# Fitting a minibinder to a Fido domain protein

The starting design is a 63-residue minibinder that rests three helices and a short tail against a mostly helical surface of its target, a Fido domain-containing protein from the bacterial candidate phyla. Every structure and outcome here comes from a model's prediction, and none from an experiment.

Target sequence: MRYLTAEEILVLHALIIDETGGSHGVRDTHLLASIAHKPRFQFGGRELYPGIFLKAAVLLESIANYHIFVDGNKRTALVATSRFLHLNGYDLLASDQAAEQMVLSVATKDMDIKKVASWLKKNSKRIGKKRK

Starting binder: MKTVTIYELKKKLALFEFLYGEARMRKRSEKALKKYEDLGDDDEIPEEEAEKIYDYFRKAFKF

Folding the sequences together gives this model.
């Protein structure tokens, strides 16, 4: 399992702001570090968020809703989630409208992470590999 | 007049694929580059033309 570091999330945020506009800045570096680690949380020796899609959902919800950045929290949430899935063998294939709608629903309604995980699984495909 | 090489265009489109999702953006990138399929990497297009292409990708992230 490949996880994004806080530094990698920060770089993704900076690139997103550079390309799409808004203000740079991190409101809370300790919260950023906590969010980067959250998909790995365990309780009683068991993962709280088992599986790639539940971990991706936790990352998406946490970045979108915890306001760790001055600007671009929703955009960064989607990009980081897409990057996490890609590093772990899946490509997110949702249309622009569907992806936007899902992120907005998470940001405004404190959406159930199990529903987010189901949506991510439905809208992702395993990265294809051709043997040569 | 300000210009962008085809090489620079391809590199920027690769960045959009990286940020926005390789599968989501790959066909969009291929379609955008088809207009220039007869040009080599050192050939140039107007910067304004390149920026219109970039804005098409950026619209996926207007939220």
């Amino acid at each position: 399992m490949r996880y994004l570091t806080a530094e990698e999330i920060l770089v993704l945020h900076a690139l997103i702001i550079d390309e799409t506009g808004g203000s740079h800045g991190v409101r809370d570096t300790h919260l950023l570090a906590s969010i980067a680690h959250k998909p790995r949380f365990q309780f009683g020796g068991r993962e709280l968020y088992p599986g790639i899609f539940l971990k991706a959902a936790v990352l998406l919800e946490s970045i979108a809703n915890y306001h760790i950045f001055v600007d671009g929290n929703k955009r960064t949430a989607l990009v980081a989630t897409s990057r996490f899935l890609h590093l772990n063998g899946y490509d997110l294939l949702a249309s622009d409208q569907a992806a936007e709608q899902m992120v907005l629903s998470v940001a405004t309604k404190d959406m159930d992470i199990k529903k987010v995980a189901s949506w991510l699984k439905k809208n992702s495909k395993r990265i294809g590999k051709k043997r040569k | 007049m300000k210009t962008v090489t085809i090489y620079e265009l391809k590199k920027k489109l690769a960045l959009f694929e990286f940020l926005y999702g390789e599968a989501r953006m790959r066909k969009r990138s291929e379609k955008a580059l088809k207009k220039y399929e007869d040009l080599g990497d050192d050939d140039e297009i107007p910067e304004e033309e390149a920026e219109k292409i970039y804005d098409y990708f950026r619209k996926a992230f207007k939220f």

The binder's first helix lies across the target's Leu12, Leu15, Glu19, Val79 and Arg83. Its second helix forms salt bridges with the target's Arg83 and Asp96. The third helix also reaches Glu19 and, together with the tail, covers a patch around the target's Arg75 and Leu78. Each variant is made from the best design so far, the incumbent, and compared with it. All swaps are in the binder.

## Around the target's Arg83, Asp96 and Arg75

What would you expect Phe18→Glu to do to binding? It is predicted to weaken it greatly. Phe18, in the first helix, leans on the target's Leu12 and Arg83, and its backbone hydrogen-bonds to that arginine. Glutamate could in principle pair with Arg83, but the variant finds no reliable placement, which suggests that the ring's nonpolar surface matters more.

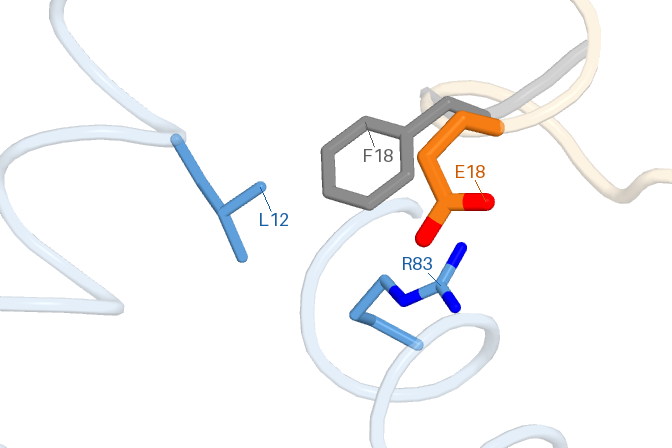
Phe18→Glu, overlaid on the earlier design's pose, with the old side chain in gray, the new one in orange and the target's Leu12 and Arg83 in blue. Here and below, any dashes link polar atoms that lie close in one sampled model; the description keeps to bonds found in a majority of the models.

What is the expected effect of Arg28→Lys? It is expected to diminish binding. Arg28, in the second helix, forms a salt bridge with the target's Asp96. Lysine keeps the charge, yet the binder's position becomes uncertain. Arginine's longer reach and forked tip may suit that carboxylate better.

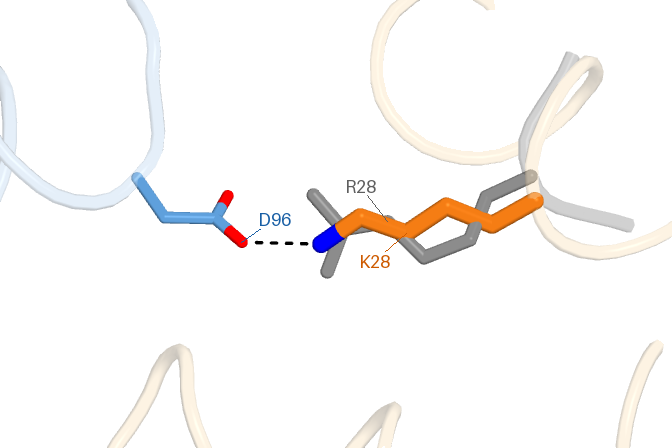
Arg28→Lys beside the target's Asp96.

Is Phe63→Gln harmful or helpful to the complex? Very harmful, the prediction says. The binder's last residue nestles among the target's Lys74, Arg75, Leu78, Glu100 and Val103, with a backbone hydrogen bond to Arg75. With glutamine, no convincing complex forms, probably because a polar amide covers those side chains' carbon surfaces poorly.

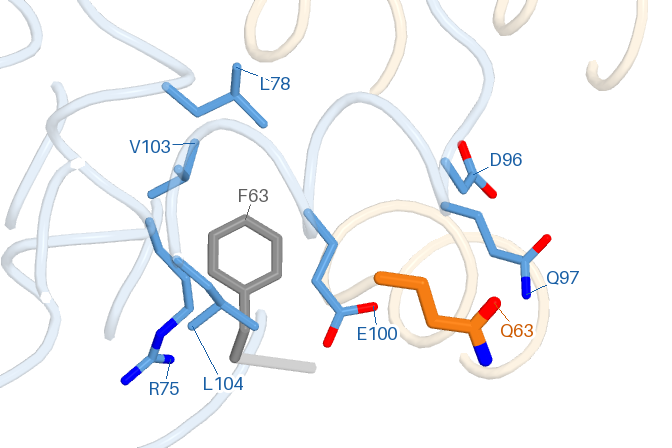
Phe63→Gln, overlaid on the earlier pose, among target residues including Arg75, Leu78, Glu100 and Val103.

If Arg26→Ala + Phe61→Met were made, would binding suffer? No, predicted binding improves, and this variant becomes the incumbent. Position 26, in the second helix, has no lasting contact with the target before or after. In the third helix, Met61 keeps the ring's contacts with the target's Arg75, Leu78 and Val79 but gives up Thr20.

The binder's Leu19 also loses the target's Val79, and the binder's Arg24 loses Leu92 and Leu93, so the contacts do not explain the gain. Flexible methionine may fit more comfortably, but neither swap can be credited alone.

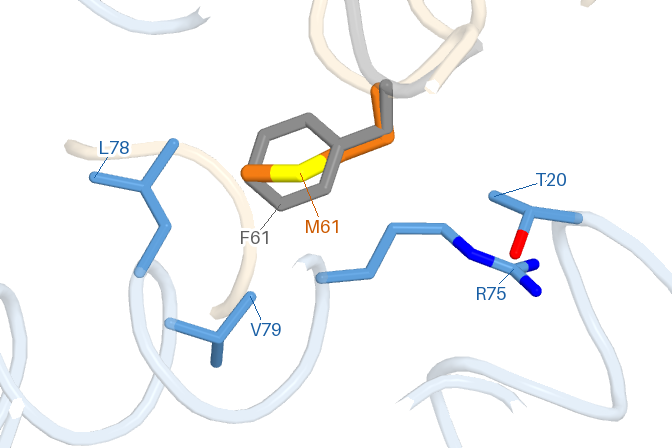
Phe61→Met with the target's Thr20, Arg75, Leu78 and Val79.

## Where the binder's first helix turns into the second

If you tried Leu19→Val, what would you anticipate? The prediction is a steep decline. In the incumbent, Leu19 sits near the end of the first helix, against the target's Leu15 and Ile16. Valine leaves the binder without a dependable placement. It is also hydrophobic, but it is shorter and less at home in a helix, and either could be the trouble.

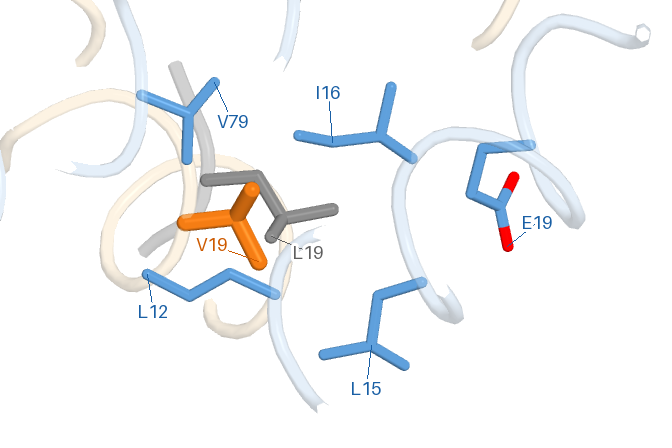
Leu19→Val with target residues including Leu15, Ile16 and Val79.

Would Gly21→Thr disrupt binding? Yes, modelled binding is badly disrupted. Gly21 lies in the loop between the helices and just grazes the target's Ser82, while the threonine variant has no clear docking position. The turn may need backbone angles that come easily only to glycine, or it may lack room for a branched side chain.

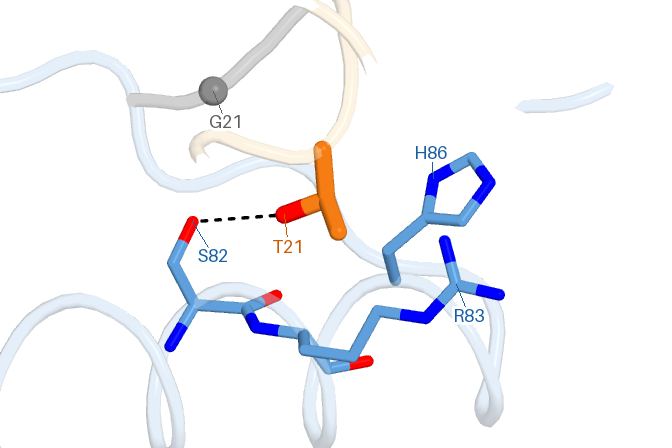
Gly21→Thr near the target's Ser82, Arg83 and His86.

What might Arg24→Glu + Arg58→Ala do to binding strength? They are predicted to weaken it sharply. Arg24, in the second helix, pairs with the target's Asp96 and hydrogen-bonds to the backbone of Ala94. Arg58, in the third, holds the target's Glu19 by both side chain and backbone. The variant cannot be placed with confidence. Removing these salt bridges and putting an acid near Asp96 could all contribute.

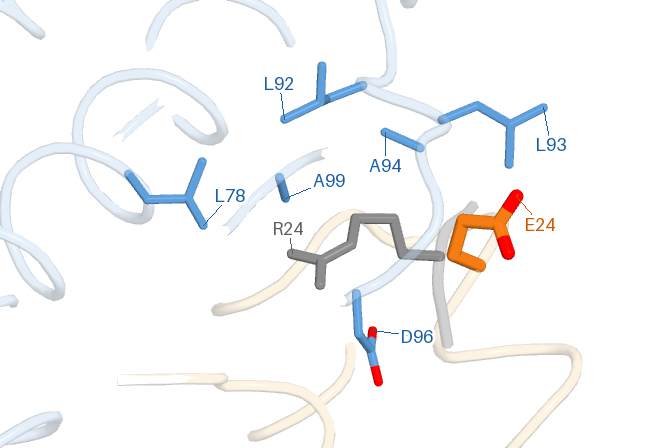
Arg24→Glu, overlaid on the earlier pose, with target residues including Leu92, Leu93, Ala94 and Asp96.

What effect should we expect from Tyr20→Gln? A large loss of predicted binding. Tyr20, at the end of the first helix, only brushes the target's Ile16, Glu19 and Thr20, and glutamine skims Ser82 instead. The binder's Leu19 and Arg24 recover their earlier packing, but Glu22 loses the target's His86, and Met61 loses the target's Leu78 and Val79. A ring here may help seat the whole binder.

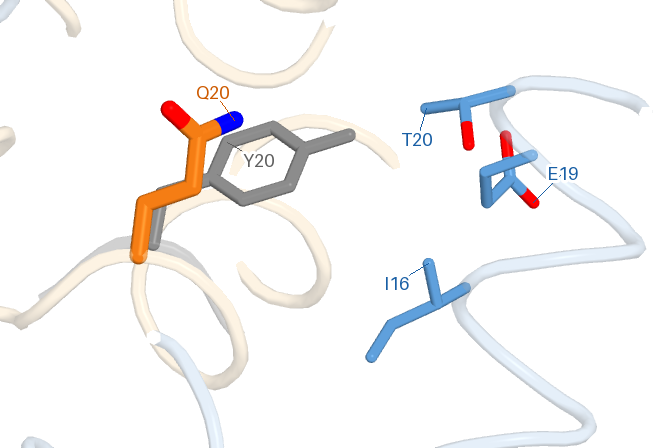
Tyr20→Gln with the target's Ile16, Glu19 and Thr20.

Does Tyr20→Phe help or harm the complex? It is predicted to help greatly, and Phe20 joins Ala26 and Met61 in the new incumbent. Where tyrosine made only glancing contact, phenylalanine settles against the target's Thr20. The two differ by a single hydroxyl group. Taken with the glutamine result, this suggests that the site suits a nonpolar ring, perhaps because a polar tip must shed water without finding a good partner.

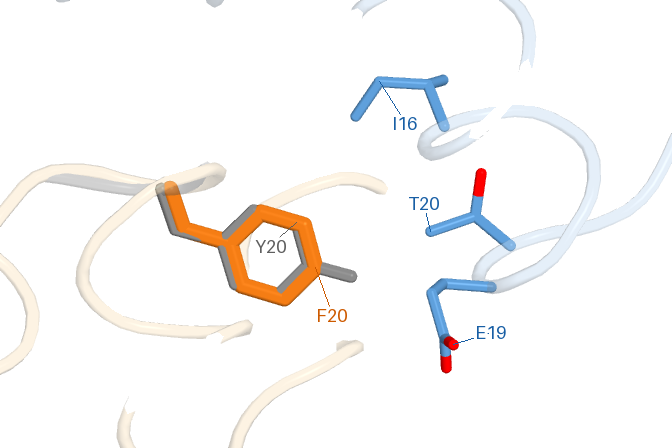
Tyr20→Phe with the target's Ile16, Glu19 and Thr20.

## Between the target's Arg83 and Glu19

Would binding suffer with Glu22→Gln + Met61→Leu? Yes, computed binding suffers heavily. Glu22, in the second helix, forms a salt bridge with the target's Arg83 and rests on His86, though it lies near the like-charged Asp91. Glutamine keeps no steady contact. Leu61 retains the target's Arg75 and Val79 but trades Leu78 for Thr20.

Elsewhere, the binder's Arg24 regains the target's Leu92 and Leu93, while Phe18 loses its hydrogen bond and Phe20 comes off the target's Thr20. The interface seems to shift, and either swap could be responsible.

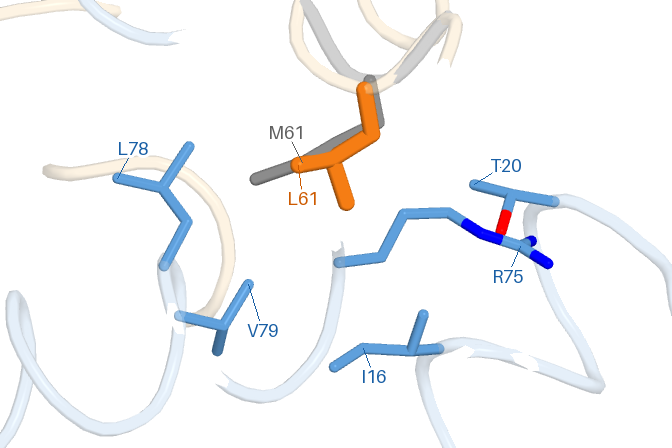
Met61→Leu with the target's Ile16, Thr20, Arg75, Leu78 and Val79.

What outcome would you anticipate from Phe16→Arg? A large decline in predicted binding. Phe16, in the first helix, lies against the target's Glu19. Arginine offers the opposite charge to that acid, yet no trustworthy complex emerges. The ring may be covering the glutamate's carbon stem or supporting the binder's own fold.

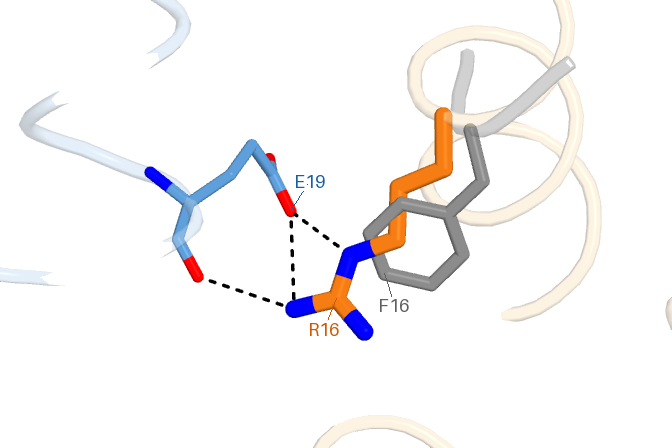
Phe16→Arg beside the target's Glu19.

Would Phe18→Ser disturb binding? Yes, severely, according to the model. Serine is small and polar, with little surface to offer the target's Leu12 and Arg83 in place of the ring, and the binder's placement becomes unreliable. Since serine is uncharged, the earlier glutamate result probably reflects more than charge.

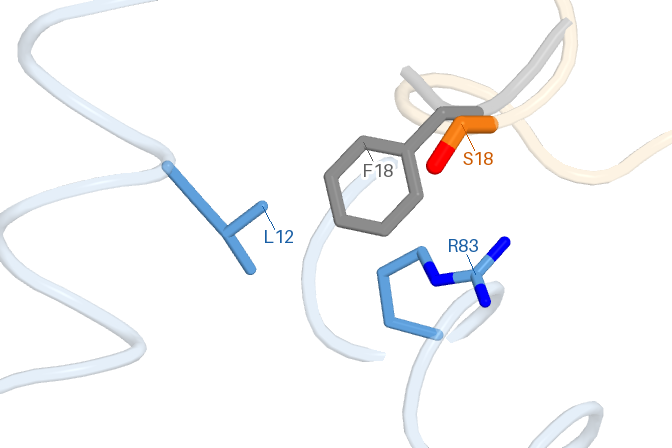
Phe18→Ser, overlaid on the earlier pose, with the target's Leu12 and Arg83.

What, if anything, would Phe18→Asp do to binding? It is predicted to make it much weaker. Aspartate keeps the backbone hydrogen bond to the target's Arg83 and adds a salt bridge to it. However, the ring's packing against Leu12 and Arg83 is gone, and the binder's Glu22 leaves the target's Arg83, His86 and Asp91. One salt bridge apparently just replaces another, at the cost of a hydrophobic contact.

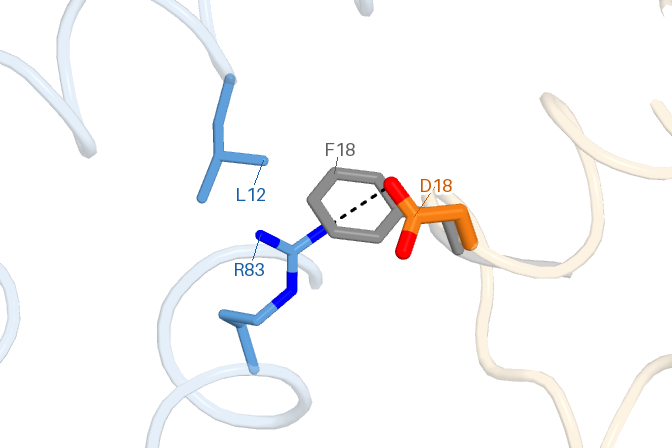
Phe18→Asp with the target's Leu12 and Arg83.

## The target's acids, Glu19 and Asp96

What is the expected effect of Arg28→Lys + Arg58→Gly? Binding is expected to diminish greatly. These arginines pair with the target's Asp96 and Glu19 respectively, and without them the model cannot settle on a complex. Lys28 was already unfavorable alone in the starting design. Gly58 probably adds to the damage by removing a charged side chain and loosening the third helix, though its share is not isolated.

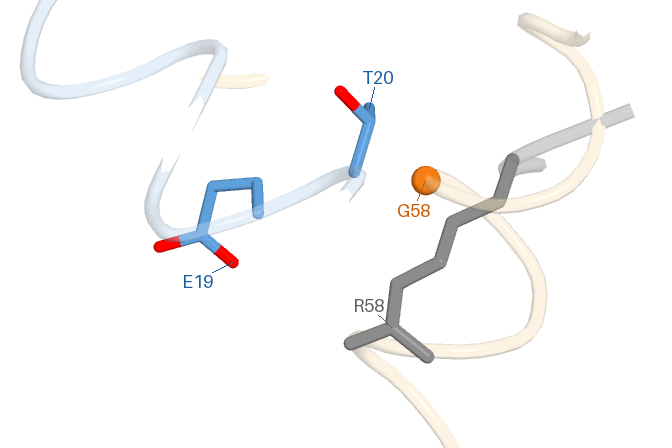
Arg58→Gly with the target's Glu19 and Thr20.

Is Lys12→Gln harmful or helpful? Neither: it is predicted to be roughly neutral, and the incumbent keeps its lysine. In the first helix, Lys12's salt bridge to the target's Glu19 gives way to a hydrogen bond from glutamine, and the binder's Phe16 loses touch with that glutamate. A neutral polar partner seems to be enough here.

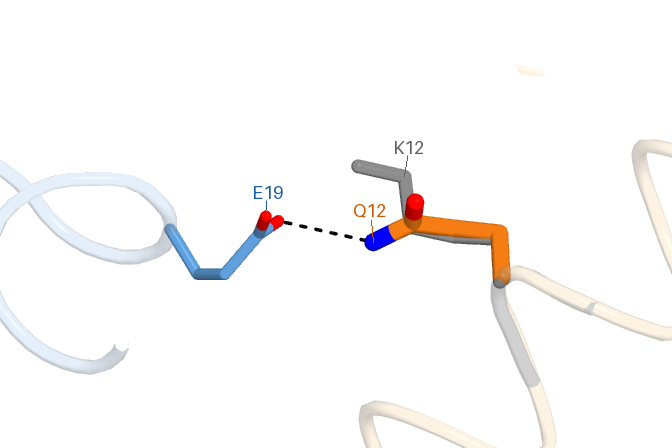
Lys12→Gln beside the target's Glu19.

If Arg24→Trp + Met61→Asp were made, would binding suffer? Yes, predicted binding falls a long way, and the binder has no credible seat. Tryptophan cannot reproduce Arg24's salt bridge to the target's Asp96. Aspartate brings a charge to where methionine met the target's nonpolar Leu78 and Val79, albeit with Arg75 nearby. Either change could account for the loss.

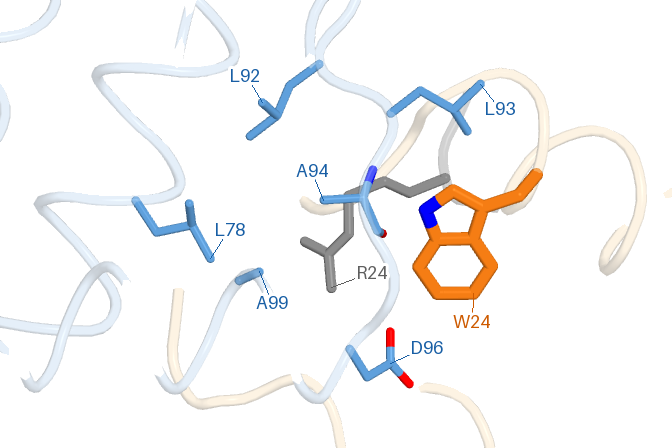
Arg24→Trp, overlaid on the earlier pose, with target residues including Leu92, Leu93, Ala94 and Asp96.

## The whole interface

The best design overall carries Tyr20→Phe + Arg26→Ala + Phe61→Met. It is predicted to bind far better than the starting design, with a confidently modelled interface.

Its sequence: MKTVTIYELKKKLALFEFLFGEARMAKRSEKALKKYEDLGDDDEIPEEEAEKIYDYFRKAMKF

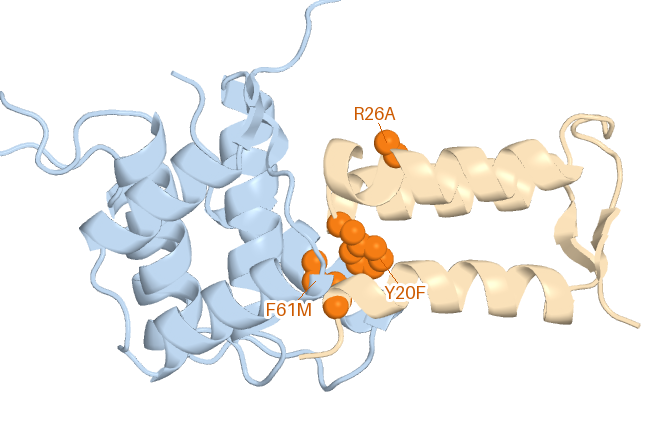
The whole final complex, with the target in pale blue, the binder in pale orange and the side chains that differ from the start as orange spheres.

For this target, the predictions favor a binder with substantial nonpolar side chains along the first helix: Phe16 over the target's Glu19, Phe18 against Leu12 and Arg83, Leu19 on Leu15, and Phe20 on Thr20, followed by glycine in the turn. They also favor the binder's Phe63 in the patch around the target's Arg75 and Leu78. Met61 sits well beside it, though position 61 was never changed alone.

Around this packing, they favor keeping the charged pairs: the binder's Glu22 with the target's Arg83, Arg24 and Arg28 with Asp96, and Arg58 with Glu19. Of these, only Arg28 was tested by itself, and there lysine falls short. The binder's position 12 is more forgiving, accepting lysine or glutamine.

The predictions argue against shortening Leu19, putting a branched residue in the turn, or trading interface rings for polar or charged side chains, even when an opposite charge lies nearby on the target.